An aspartate near the end of a target helix gave this site its most distinctive feature: a negative charge beside a small, largely apolar patch of alanines and the loop that follows. The target was the bacterial quinol monooxygenase YgiN, and the binder was a minibinder of three helices. Structures and outcomes alike were computed, not measured: each effect came from setting a prediction model's interface scores for one design against those for another. Whether any of these designs binds in reality is unknown.

Target sequence: MVKFGLLVLLEAKPGKEAEAAAFLKSALPLVEAEPETTAWFGIQIGPSTFGIFDVFPDEAGRQAHLTGKVAAALMEKAADLFQGSPNIQQANVLASKLPK

Starting design: SLSALEREAERELDRLPSSVKRALFYFIFLVKQFRQLVRSDDSSDKKVKRKALKKYFRLIAKQFKKLMKDSSNVELRRLLAEVFEAVEAAYNQQ

A model of the two together, with the target as the first chain:
């Protein structure tokens, strides 16, 4: 049962839109290697507007992800692709429906 | 303030060496997550919260030292110091 989420909104730099999309797709193998990440969605909601929504079963898993080396590497790469610093919100998952 | 640091980082974005830029954005990310966790009422385990806050503080301090060593920009250094001092004060209240 997932109770904890992260909502991330990302605005690509002008001319970096295709690279931003590719970056989000390339993150999937890294996320698949994280057993504490129950579900993860890299999304695009406009020509230059992207997002991530991911969920965890407990707070320890969410914080381990946020303070981990994968998150560090992704944030450092994101500095080259996105405007400003990432807008990341720690969320309570009030309701969820997942496979199984 | 963190907002002033973000504005200065954005103003200087194209002039900063890549390594400084990446460390700066990671520092800002860590401070934002630290502040959200400090303010959060949704922590189900205070021990988990304290452990996470300690790890954020260690990582923030590490990036702060790197940035102060590697950046010669006077205004950026001043803002980094202000933000780190606020993080330190907030951490000591936990």
């Amino acid at each position: 049962m997932v109770k904890f989420g992260l909502l991330v909104l990302l605005e690509a730099k002008p001319g970096k839109e295709a690279e931003a999309a590719a970056f989000l797709k390339s993150a999937l193998p890294l996320v698949e290697a994280e057993p504490e990440t129950t579900a993860w969605f890299g999304i695009q909601i406009g020509p230059s507007t992207f997002g991530i929504f991911d969920v965890f079963p407990d707070e320890a898993g969410r914080q381990a992800h946020l303070t981990g080396k994968v998150a560090a590497a992704l944030m450092e790469k994101a500095a080259d692709l996105f405007q400003g610093s990432p807008n990341i919100q720690q969320a309570n998952v009030l309701a969820s429906k997942l496979p199984k | 303030s963190l907002s002033a640091l973000e504005r200065e980082a954005e103003r200087e974005l194209d002039r900063l060496p890549s390594s400084v830029k990446r460390a700066l954005f990671y520092f800002i990310f860590l401070v934002k997550q630290f502040r959200q966790l400090v303010r959060s009422d949704d922590s189900s385990d205070k021990k988990v919260k304290r452990k996470a806050l300690k790890k954020y503080f260690r990582l923030i301090a590490k990036q702060f030292k790197k940035l102060m060593k590697d950046s010669s920009n006077v205004e950026l250094r001043r803002l980094l110091a202000e933000v780190f001092e606020a993080v330190e004060a907030a951490y000591n209240q936990q």

The aspartate is Asp80 of the target, and in the starting model the binder's Lys21 and Arg22 both formed salt bridges with it, although Lys21 also sat near the target's like-charged Lys13. Further along the same binder helix, the second, Phe25 lay against the target's Ala79, Gly84 and Ser85, Phe29 filled a pocket of Leu66, Met75 and Ile88, and Gln33 hydrogen-bonded to Gln90. The binder's third helix covered the target's Glu59, Ala60, Gln63 and Thr67 with Val48, Ala52, Lys55, Tyr56 and Leu59. On the first helix, Glu6 hydrogen-bonded to the target's Ser85. Each variant below was compared with the parent, the best design up to that point.

If isoleucine in place of Tyr26 and histidine in place of Tyr56 were both made, the binder was predicted to bind the target far worse. In the parent, Tyr26 covered the target's Ala72, while Tyr56 hydrogen-bonded to Gln63 and lay against Gln63 and Thr67. The variant's binding pose was not reliable enough to show what replaced these contacts. Both edits removed a large phenol ring, which may have mattered, but the two effects cannot be separated. The parent was retained.

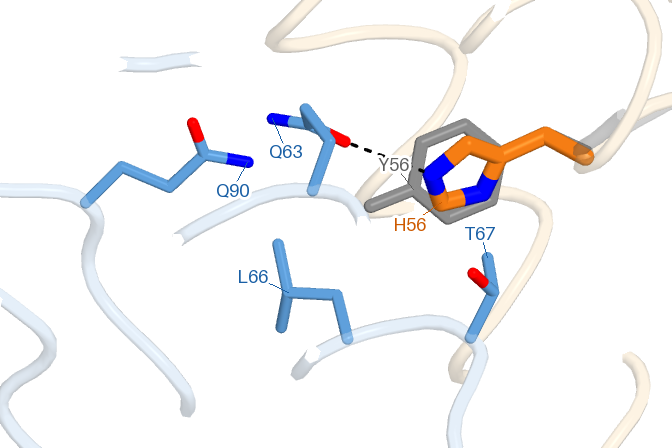
Histidine in place of Tyr56, with the target's Gln63, Leu66, Thr67 and Gln90; the old side chain is gray, the new one orange and the target's residues blue. Each close-up shows one of several predicted models, with close polar atoms joined by dashes; the discussion ignores those that don't recur across predictions.

The second variant carried histidine in place of Arg22 and tyrosine in place of Phe25, and it seemed, by prediction, to bind the target more strongly than the parent. His22 stayed against the target's Glu76 and exchanged the salt bridge with Asp80 for a hydrogen bond. Tyr25 kept Ala79 and Ser85 and reached Pro86, which the binder's Ile28 and Phe29 now also touched. The added hydroxyl may have suited this partly polar loop edge, though neither edit was tested alone. Both were carried forward, making this variant the new parent.

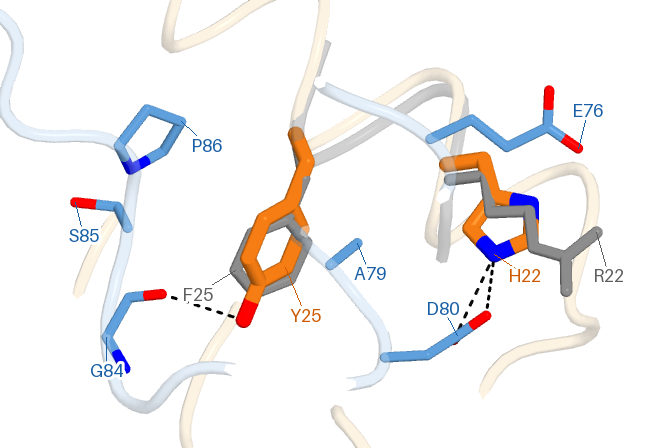
Tyrosine in place of Phe25 and histidine in place of Arg22, with the target's Glu76, Ala79, Asp80, Gly84, Ser85 and Pro86.

Tyrosine in place of Phe29 and glutamine in place of Lys32 rendered the binder less potent at binding the target, according to the model. Tyr29 gained a hydrogen bond to the backbone of the target's Leu66 but gave up Pro86. Lys32 had hydrogen-bonded to Ser85 and to the backbone of Pro86, and Gln32 held no lasting contact. The shorter, uncharged side chain probably could not replace lysine there, although the share due to each edit is unknown. The parent stood.

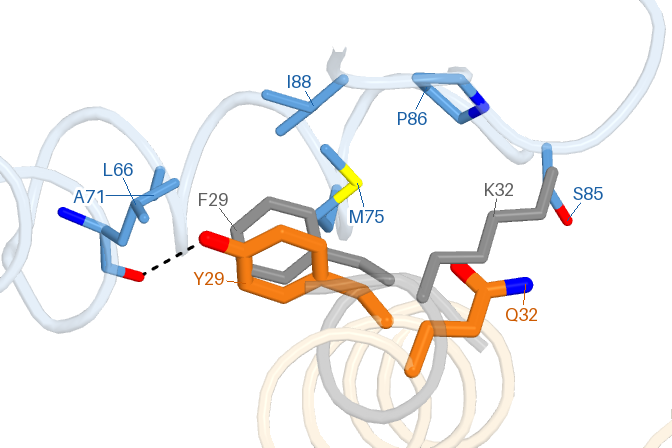
Tyrosine in place of Phe29 and glutamine in place of Lys32, with the target's Leu66, Ala71, Met75, Ser85, Pro86 and Ile88.

Asparagine in place of Glu6, together with phenylalanine in place of Tyr25, was predicted to be strongly unfavorable for binding the target. The parent's Glu6 hydrogen-bonded to the target's Ser85, and Tyr25 rested on Ala79, Ser85 and Pro86. No dependable pose was obtained, so the contacts offer no explanation. The edits did remove a negative charge and a hydroxyl from the side of the binder facing the loop. Neither was kept.

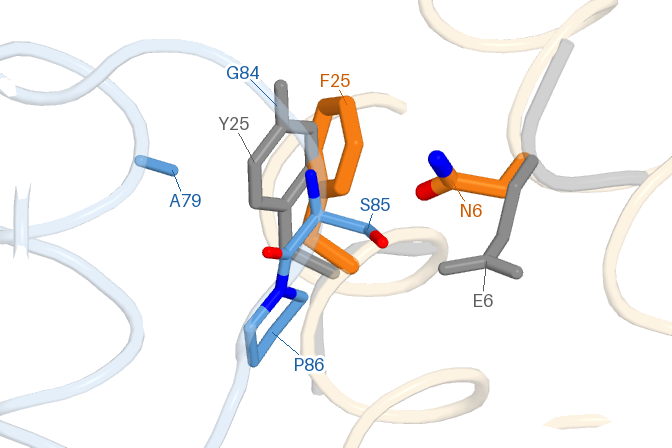
Phenylalanine in place of Tyr25 and asparagine in place of Glu6, laid onto the earlier design's pose, with the target's Ala79, Gly84, Ser85 and Pro86.

Once asparagine in place of Glu10 and leucine in place of Ile28 were adopted, the binder was predicted to bind the target about as before. Asn10 settled against the target's Gly84 and hydrogen-bonded to the backbone of Ser85, where Glu10 had made only slight contact. Leu28, in turn, had a weaker hold on Ser85 and Pro86 than Ile28. Gains and losses may have offset one another. With no clear advantage, the variant was not carried forward.

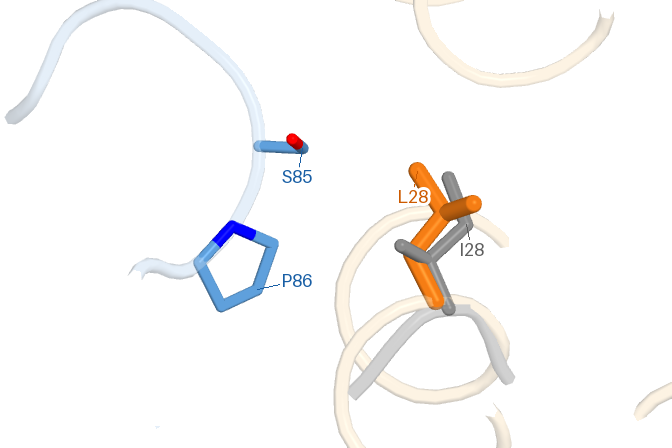
Leucine in place of Ile28, with the target's Ser85 and Pro86.

The complex formed by the target and the binder bearing asparagine in place of Glu6 and leucine in place of Lys55 was predicted to be looser than with the parent. Leu55 still covered the target's Thr67, as Lys55 had. Asn6, however, held no steady contact, so the hydrogen bond to Ser85 was lost, and Ile28 left Ser85 and Pro86. The shorter, neutral asparagine may have been a poor substitute for glutamate, but the edits were tested together. The parent remained.

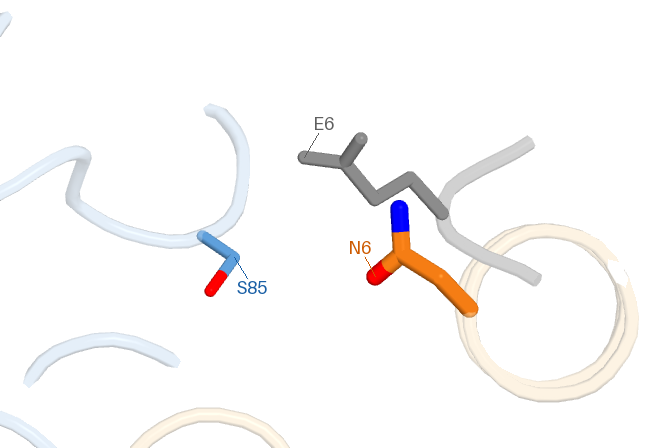
Asparagine in place of Glu6, with the target's Ser85.

If glutamine in place of Leu13 and aspartate in place of Val48 were made, the binder was predicted to bind the target worse. Gln13 gained a hydrogen bond to the target's Lys13. Val48 had lain against Glu59 and Ala60, whereas Asp48 only grazed Ala60. A negative charge near the target's Glu59 was probably unwelcome, though contacts of the binder's Glu6 with Ser85 were lost as well. Neither edit was retained.

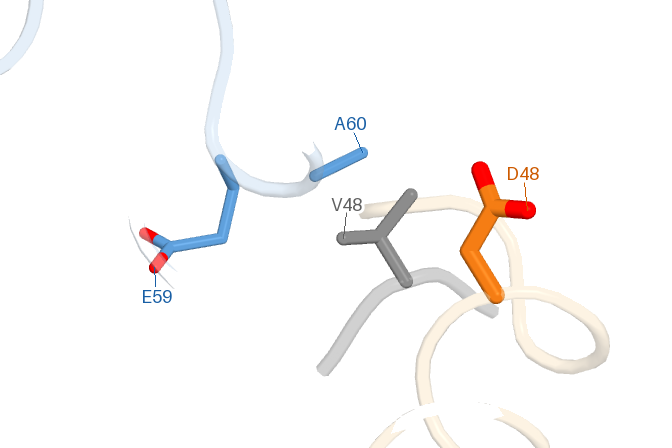
Aspartate in place of Val48, with the target's Glu59 and Ala60.

With isoleucine in place of Glu10 and phenylalanine in place of Tyr56, the variant seemed, in the model, to bind the target less strongly than the parent. Phe56 kept its place against the target's Thr67 but lost both the hydrogen bond to Gln63 and the contact with that residue. Phenylalanine has no hydroxyl with which to satisfy a polar glutamine, a likely part of the cost. Ile10 also lost the slight touch on Gly84. The parent was unchanged.

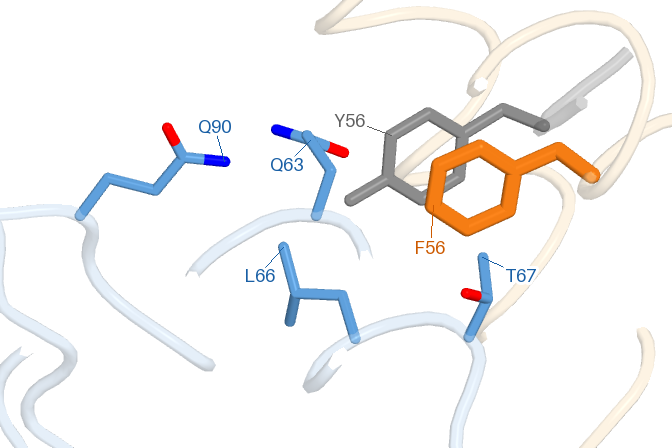
Phenylalanine in place of Tyr56, with the target's Gln63, Leu66, Thr67 and Gln90.

Serine in place of Gln33 and threonine in place of Ala52 rendered the binder less potent at binding the target, again by prediction. Gln33 had hydrogen-bonded to the backbone of the target's Ile88 and to Gln90, and Ser33 held neither. The binder's Gln36 picked up Gln90 instead, while Thr52 still lay against Gln63. Serine was probably too short to span the gap, although threonine's share is unknown. Both edits were dropped.

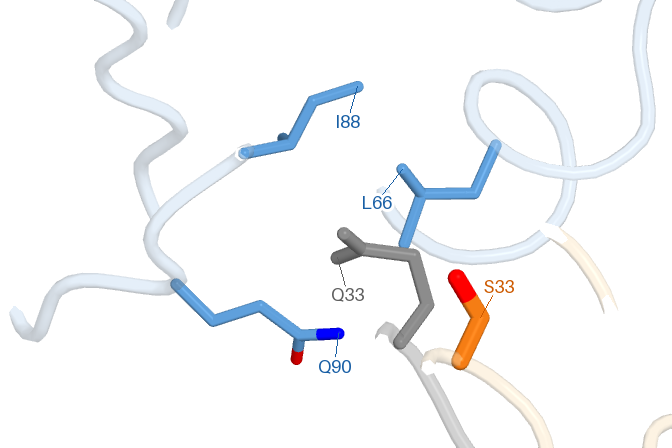
Serine in place of Gln33, with the target's Leu66, Ile88 and Gln90.

Proline in place of Glu6, with glutamine in place of Ala52, was predicted to be strongly unfavorable for binding the target. Pro6 could not reproduce the polar contact with the target's Ser85, and Lys21 lost its salt bridge with Asp80. Gln52 remained against Gln63, so that contact does not account for the loss, though the larger side chain may still have disturbed the fit. The parent was kept.

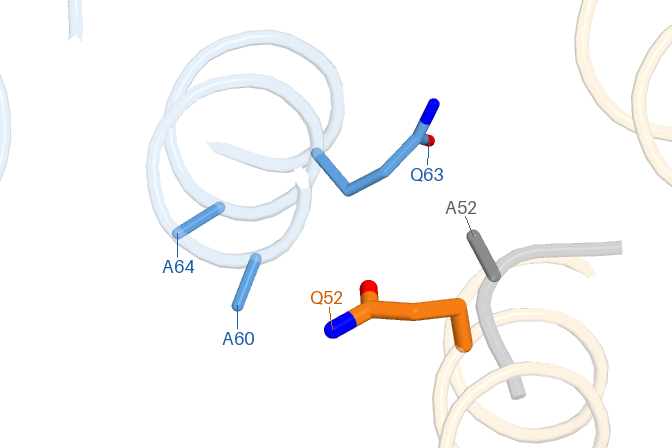
Glutamine in place of Ala52, with the target's Ala60, Gln63 and Ala64.

Once arginine in place of His22 and isoleucine in place of Gln33 were adopted, the binder was predicted to bind the target far more loosely. His22 had contacted the target's Glu76 and Asp80, and Gln33 had bonded to Ile88 and Gln90. The new pose was too uncertain to trace their fate. Isoleucine's side chain cannot form hydrogen bonds, which may have contributed. The design was not taken up.

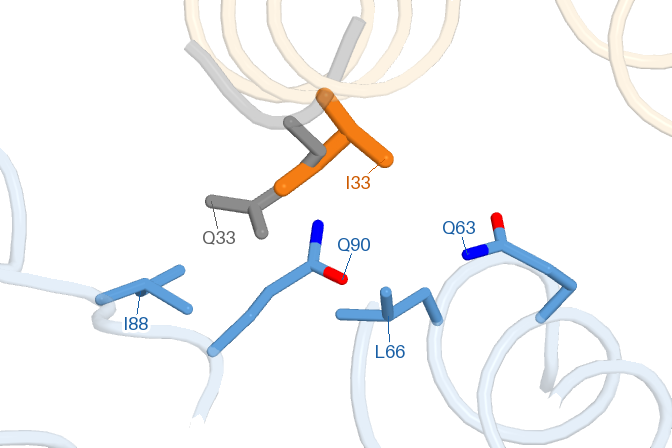
Isoleucine in place of Gln33, with the target's Gln63, Leu66, Ile88 and Gln90.

The complex formed by the target and the binder bearing isoleucine in place of Leu13 and glutamine in place of Tyr25 was predicted to be much looser than with the parent. Gln25 touched only the target's Ala79, having lost Ser85 and Pro86, and the whole binder shifted. Replacing an aromatic ring with a polar chain probably weakened the hold on this patch. The slight touch of Leu13 on the target's Lys13 also vanished. The parent stood.

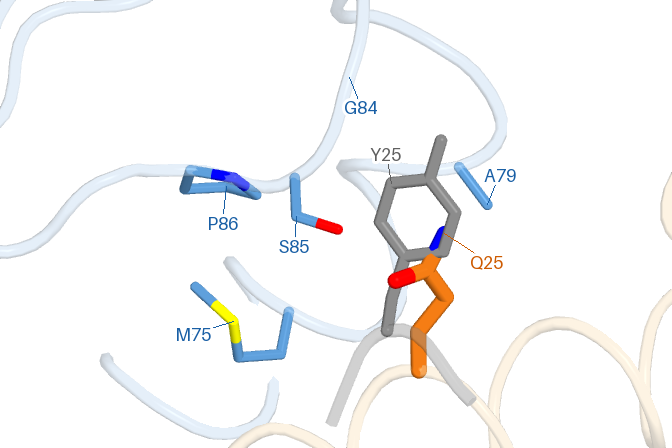
Glutamine in place of Tyr25, with the target's Met75, Ala79, Gly84, Ser85 and Pro86.

If glutamine in place of Glu10 and glutamine in place of Tyr56 were made, the binder was predicted to bind the target far worse. Glu10 had made only slight contact with the target's Gly84, whereas Tyr56 was engaged with Gln63 and Thr67. No trustworthy pose showed what followed. Glutamine is polar but lacks the aromatic ring, a possible reason for the loss. Neither edit was kept.

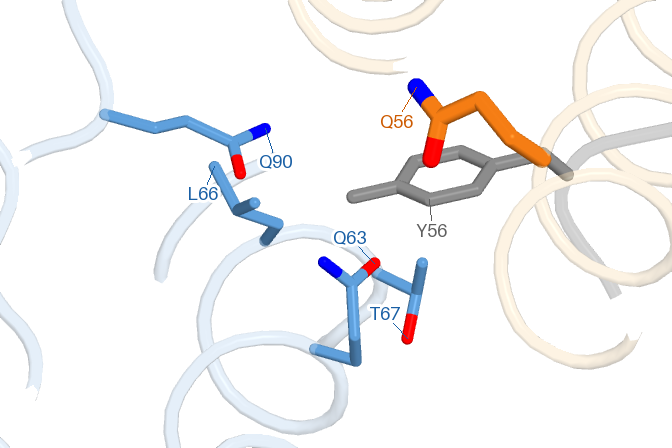
Glutamine in place of Tyr56, with the target's Gln63, Leu66, Thr67 and Gln90.

With lysine in place of His22 and phenylalanine in place of Tyr25, the variant seemed, by prediction, to bind the target less strongly than the parent. Lys22 stayed near the target's Glu76 but made no contact with Asp80. Phe25 kept Ala79 and Ser85 and gained Gly84, yet lost Pro86, as did Ile28. The weaker hold on Asp80 and the loop may explain the result, without showing which edit was responsible. The parent was retained.

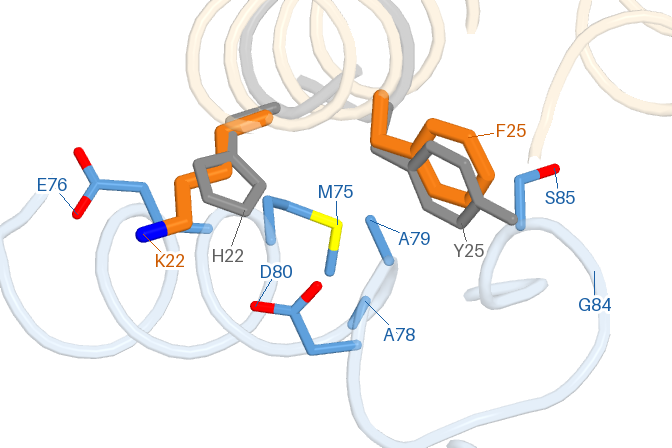
Phenylalanine in place of Tyr25 and lysine in place of His22, with the target's Met75, Glu76, Ala78, Ala79, Asp80, Gly84 and Ser85.

Lysine in place of Tyr25 and threonine in place of Tyr56 rendered the binder far less potent at binding the target, as computed. Both tyrosines had been well engaged, the first with the target's Ala79, Ser85 and Pro86, the second with Gln63 and Thr67. The pose was unreliable, so the new contacts are unknown. Two aromatic rings were lost at once, which probably left less apolar surface to bury. The variant was set aside.

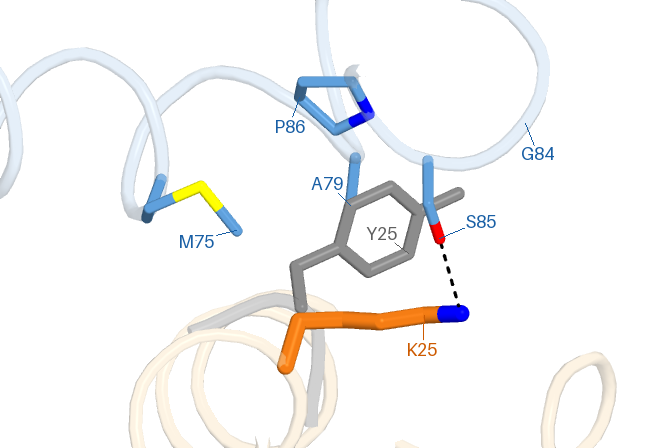
Lysine in place of Tyr25, with the target's Met75, Ala79, Gly84, Ser85 and Pro86.

Methionine in place of Leu37, with valine in place of Leu59, was predicted to be strongly unfavorable for binding the target. Met37 lay more firmly against the target's Gln63, but Val59 lost the contact Leu59 had made with Thr67. Valine is smaller and may have fallen short. Glu6 also lost Ser85, so the cause is not settled. The parent remained.

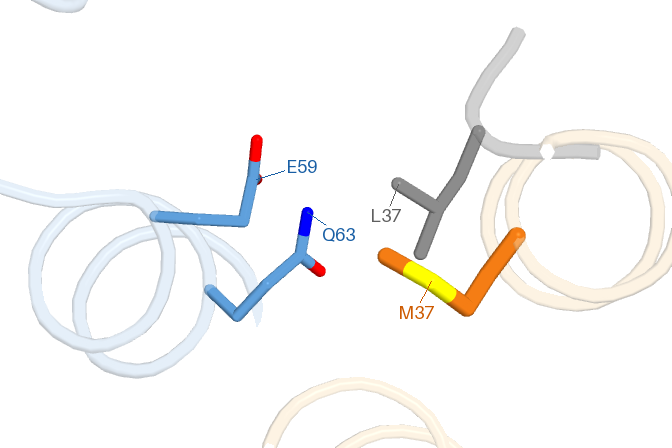
Methionine in place of Leu37, with the target's Glu59 and Gln63.

Once arginine in place of Lys21 and lysine in place of His22 were adopted, the binder was predicted to bind the target more tightly. Arg21 kept the salt bridge with the target's Asp80 and no longer sat close to the like-charged Lys13. Lys22 stayed against Glu76 and, unlike in its earlier test beside Phe25, formed a salt bridge with Asp80. Two positive charges around one aspartate plausibly favored the complex, though the edits came as a pair. Both were carried forward, giving a new parent with Arg21, Lys22 and Tyr25.

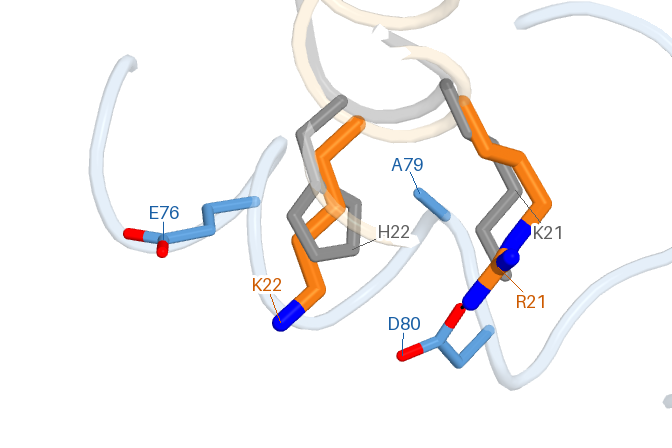
Lysine in place of His22 and arginine in place of Lys21, with the target's Glu76, Ala79 and Asp80.

The complex formed by the target and the binder bearing asparagine in place of Asp42 and serine in place of Lys55 was predicted to be about as tight as with the parent. Asn42, in a loop, only brushed the target's Phe4 and Glu59, where Asp42 had held no steady contact. Ser55 still touched Thr67. With little gained or lost at either position, the small effect is unsurprising. The parent was kept.

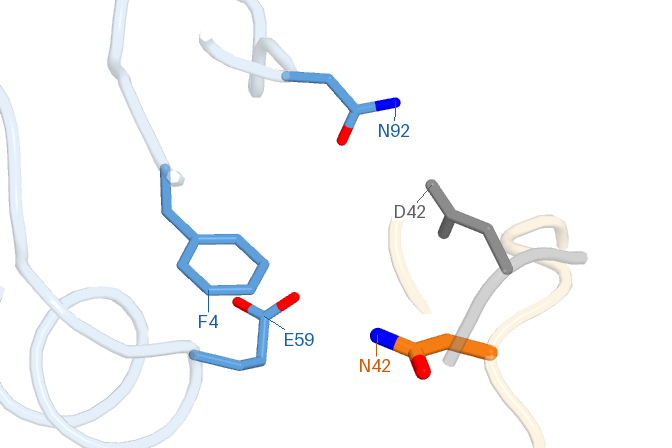
Asparagine in place of Asp42, with the target's Phe4, Glu59 and Asn92.

If methionine in place of Leu13 and phenylalanine in place of Tyr25 were made, the binder was predicted to bind the target worse. Phe25 touched the same target residues as Tyr25: Met75, Ala78, Ala79, Ser85 and Pro86. Met13 lost a slight touch on the target's Lys13, while the binder's Asp14 gained a salt bridge with it. These contacts do not explain the decline; the missing hydroxyl is one possibility. The parent stood.

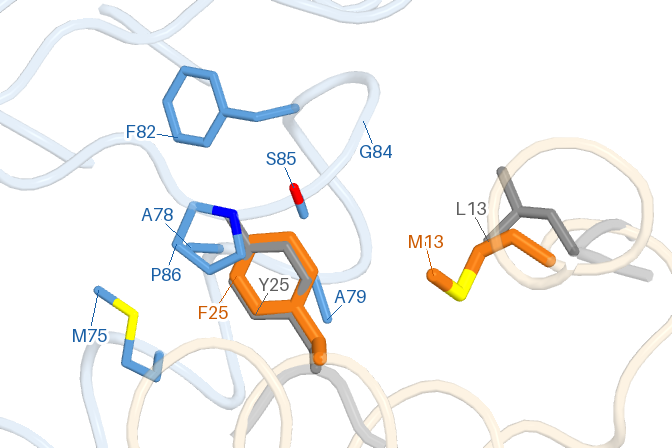
Phenylalanine in place of Tyr25 and methionine in place of Leu13, with the target's Met75, Ala78, Ala79, Phe82, Gly84, Ser85 and Pro86.

The best design was therefore the one bearing Arg21, Lys22 and Tyr25, predicted to bind far better than the starting design.

Final design: SLSALEREAERELDRLPSSVRKALYYFIFLVKQFRQLVRSDDSSDKKVKRKALKKYFRLIAKQFKKLMKDSSNVELRRLLAEVFEAVEAAYNQQ

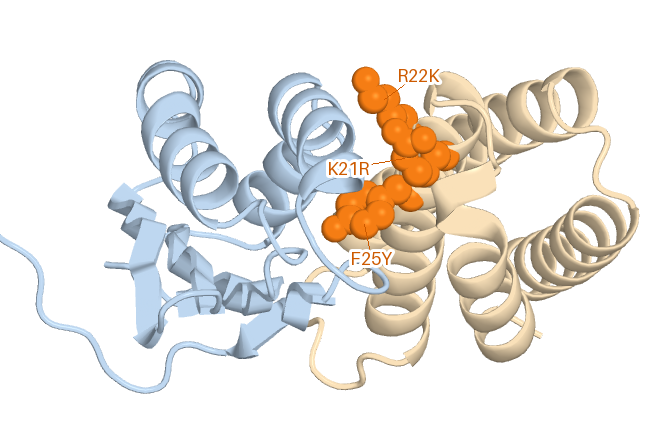
The whole final complex, with the target in pale blue, the binder in pale orange and the side chains that differ from the start as orange spheres.

Taken together, the predictions favored a binder whose second helix carried most of the interface. Near the target's Asp80 and Glu76, they favored positive side chains at positions 21 and 22, provided both could reach Asp80. At position 25 they favored tyrosine against the alanines and the loop at Ser85 and Pro86: phenylalanine, glutamine and lysine all accompanied losses, though always beside a second edit. Position 29 appeared to want an apolar ring for the pocket of Leu66, Met75 and Ile88, and position 32 a lysine for the loop, but these were tested only together. Glutamine at position 33 suited the exposed polar strand at Ile88 and Gln90, and neither serine nor isoleucine stood in for it successfully.

On the third helix, tyrosine at position 56 offered both a ring for Thr67 and a hydrogen bond to Gln63, and no replacement tried there did well. An apolar residue at position 48 was favored over a negative one beside Glu59, and leucine at position 59 over the smaller valine, each with the doubt of a paired edit. Position 55 seemed more tolerant, since serine there cost little. On the first helix, glutamate at position 6 was worth keeping for Ser85. What the predictions advised against was shortening the polar side chains that reach the loop and strand, stripping aromatic rings from positions 25 and 56, and placing negative charge near Glu59.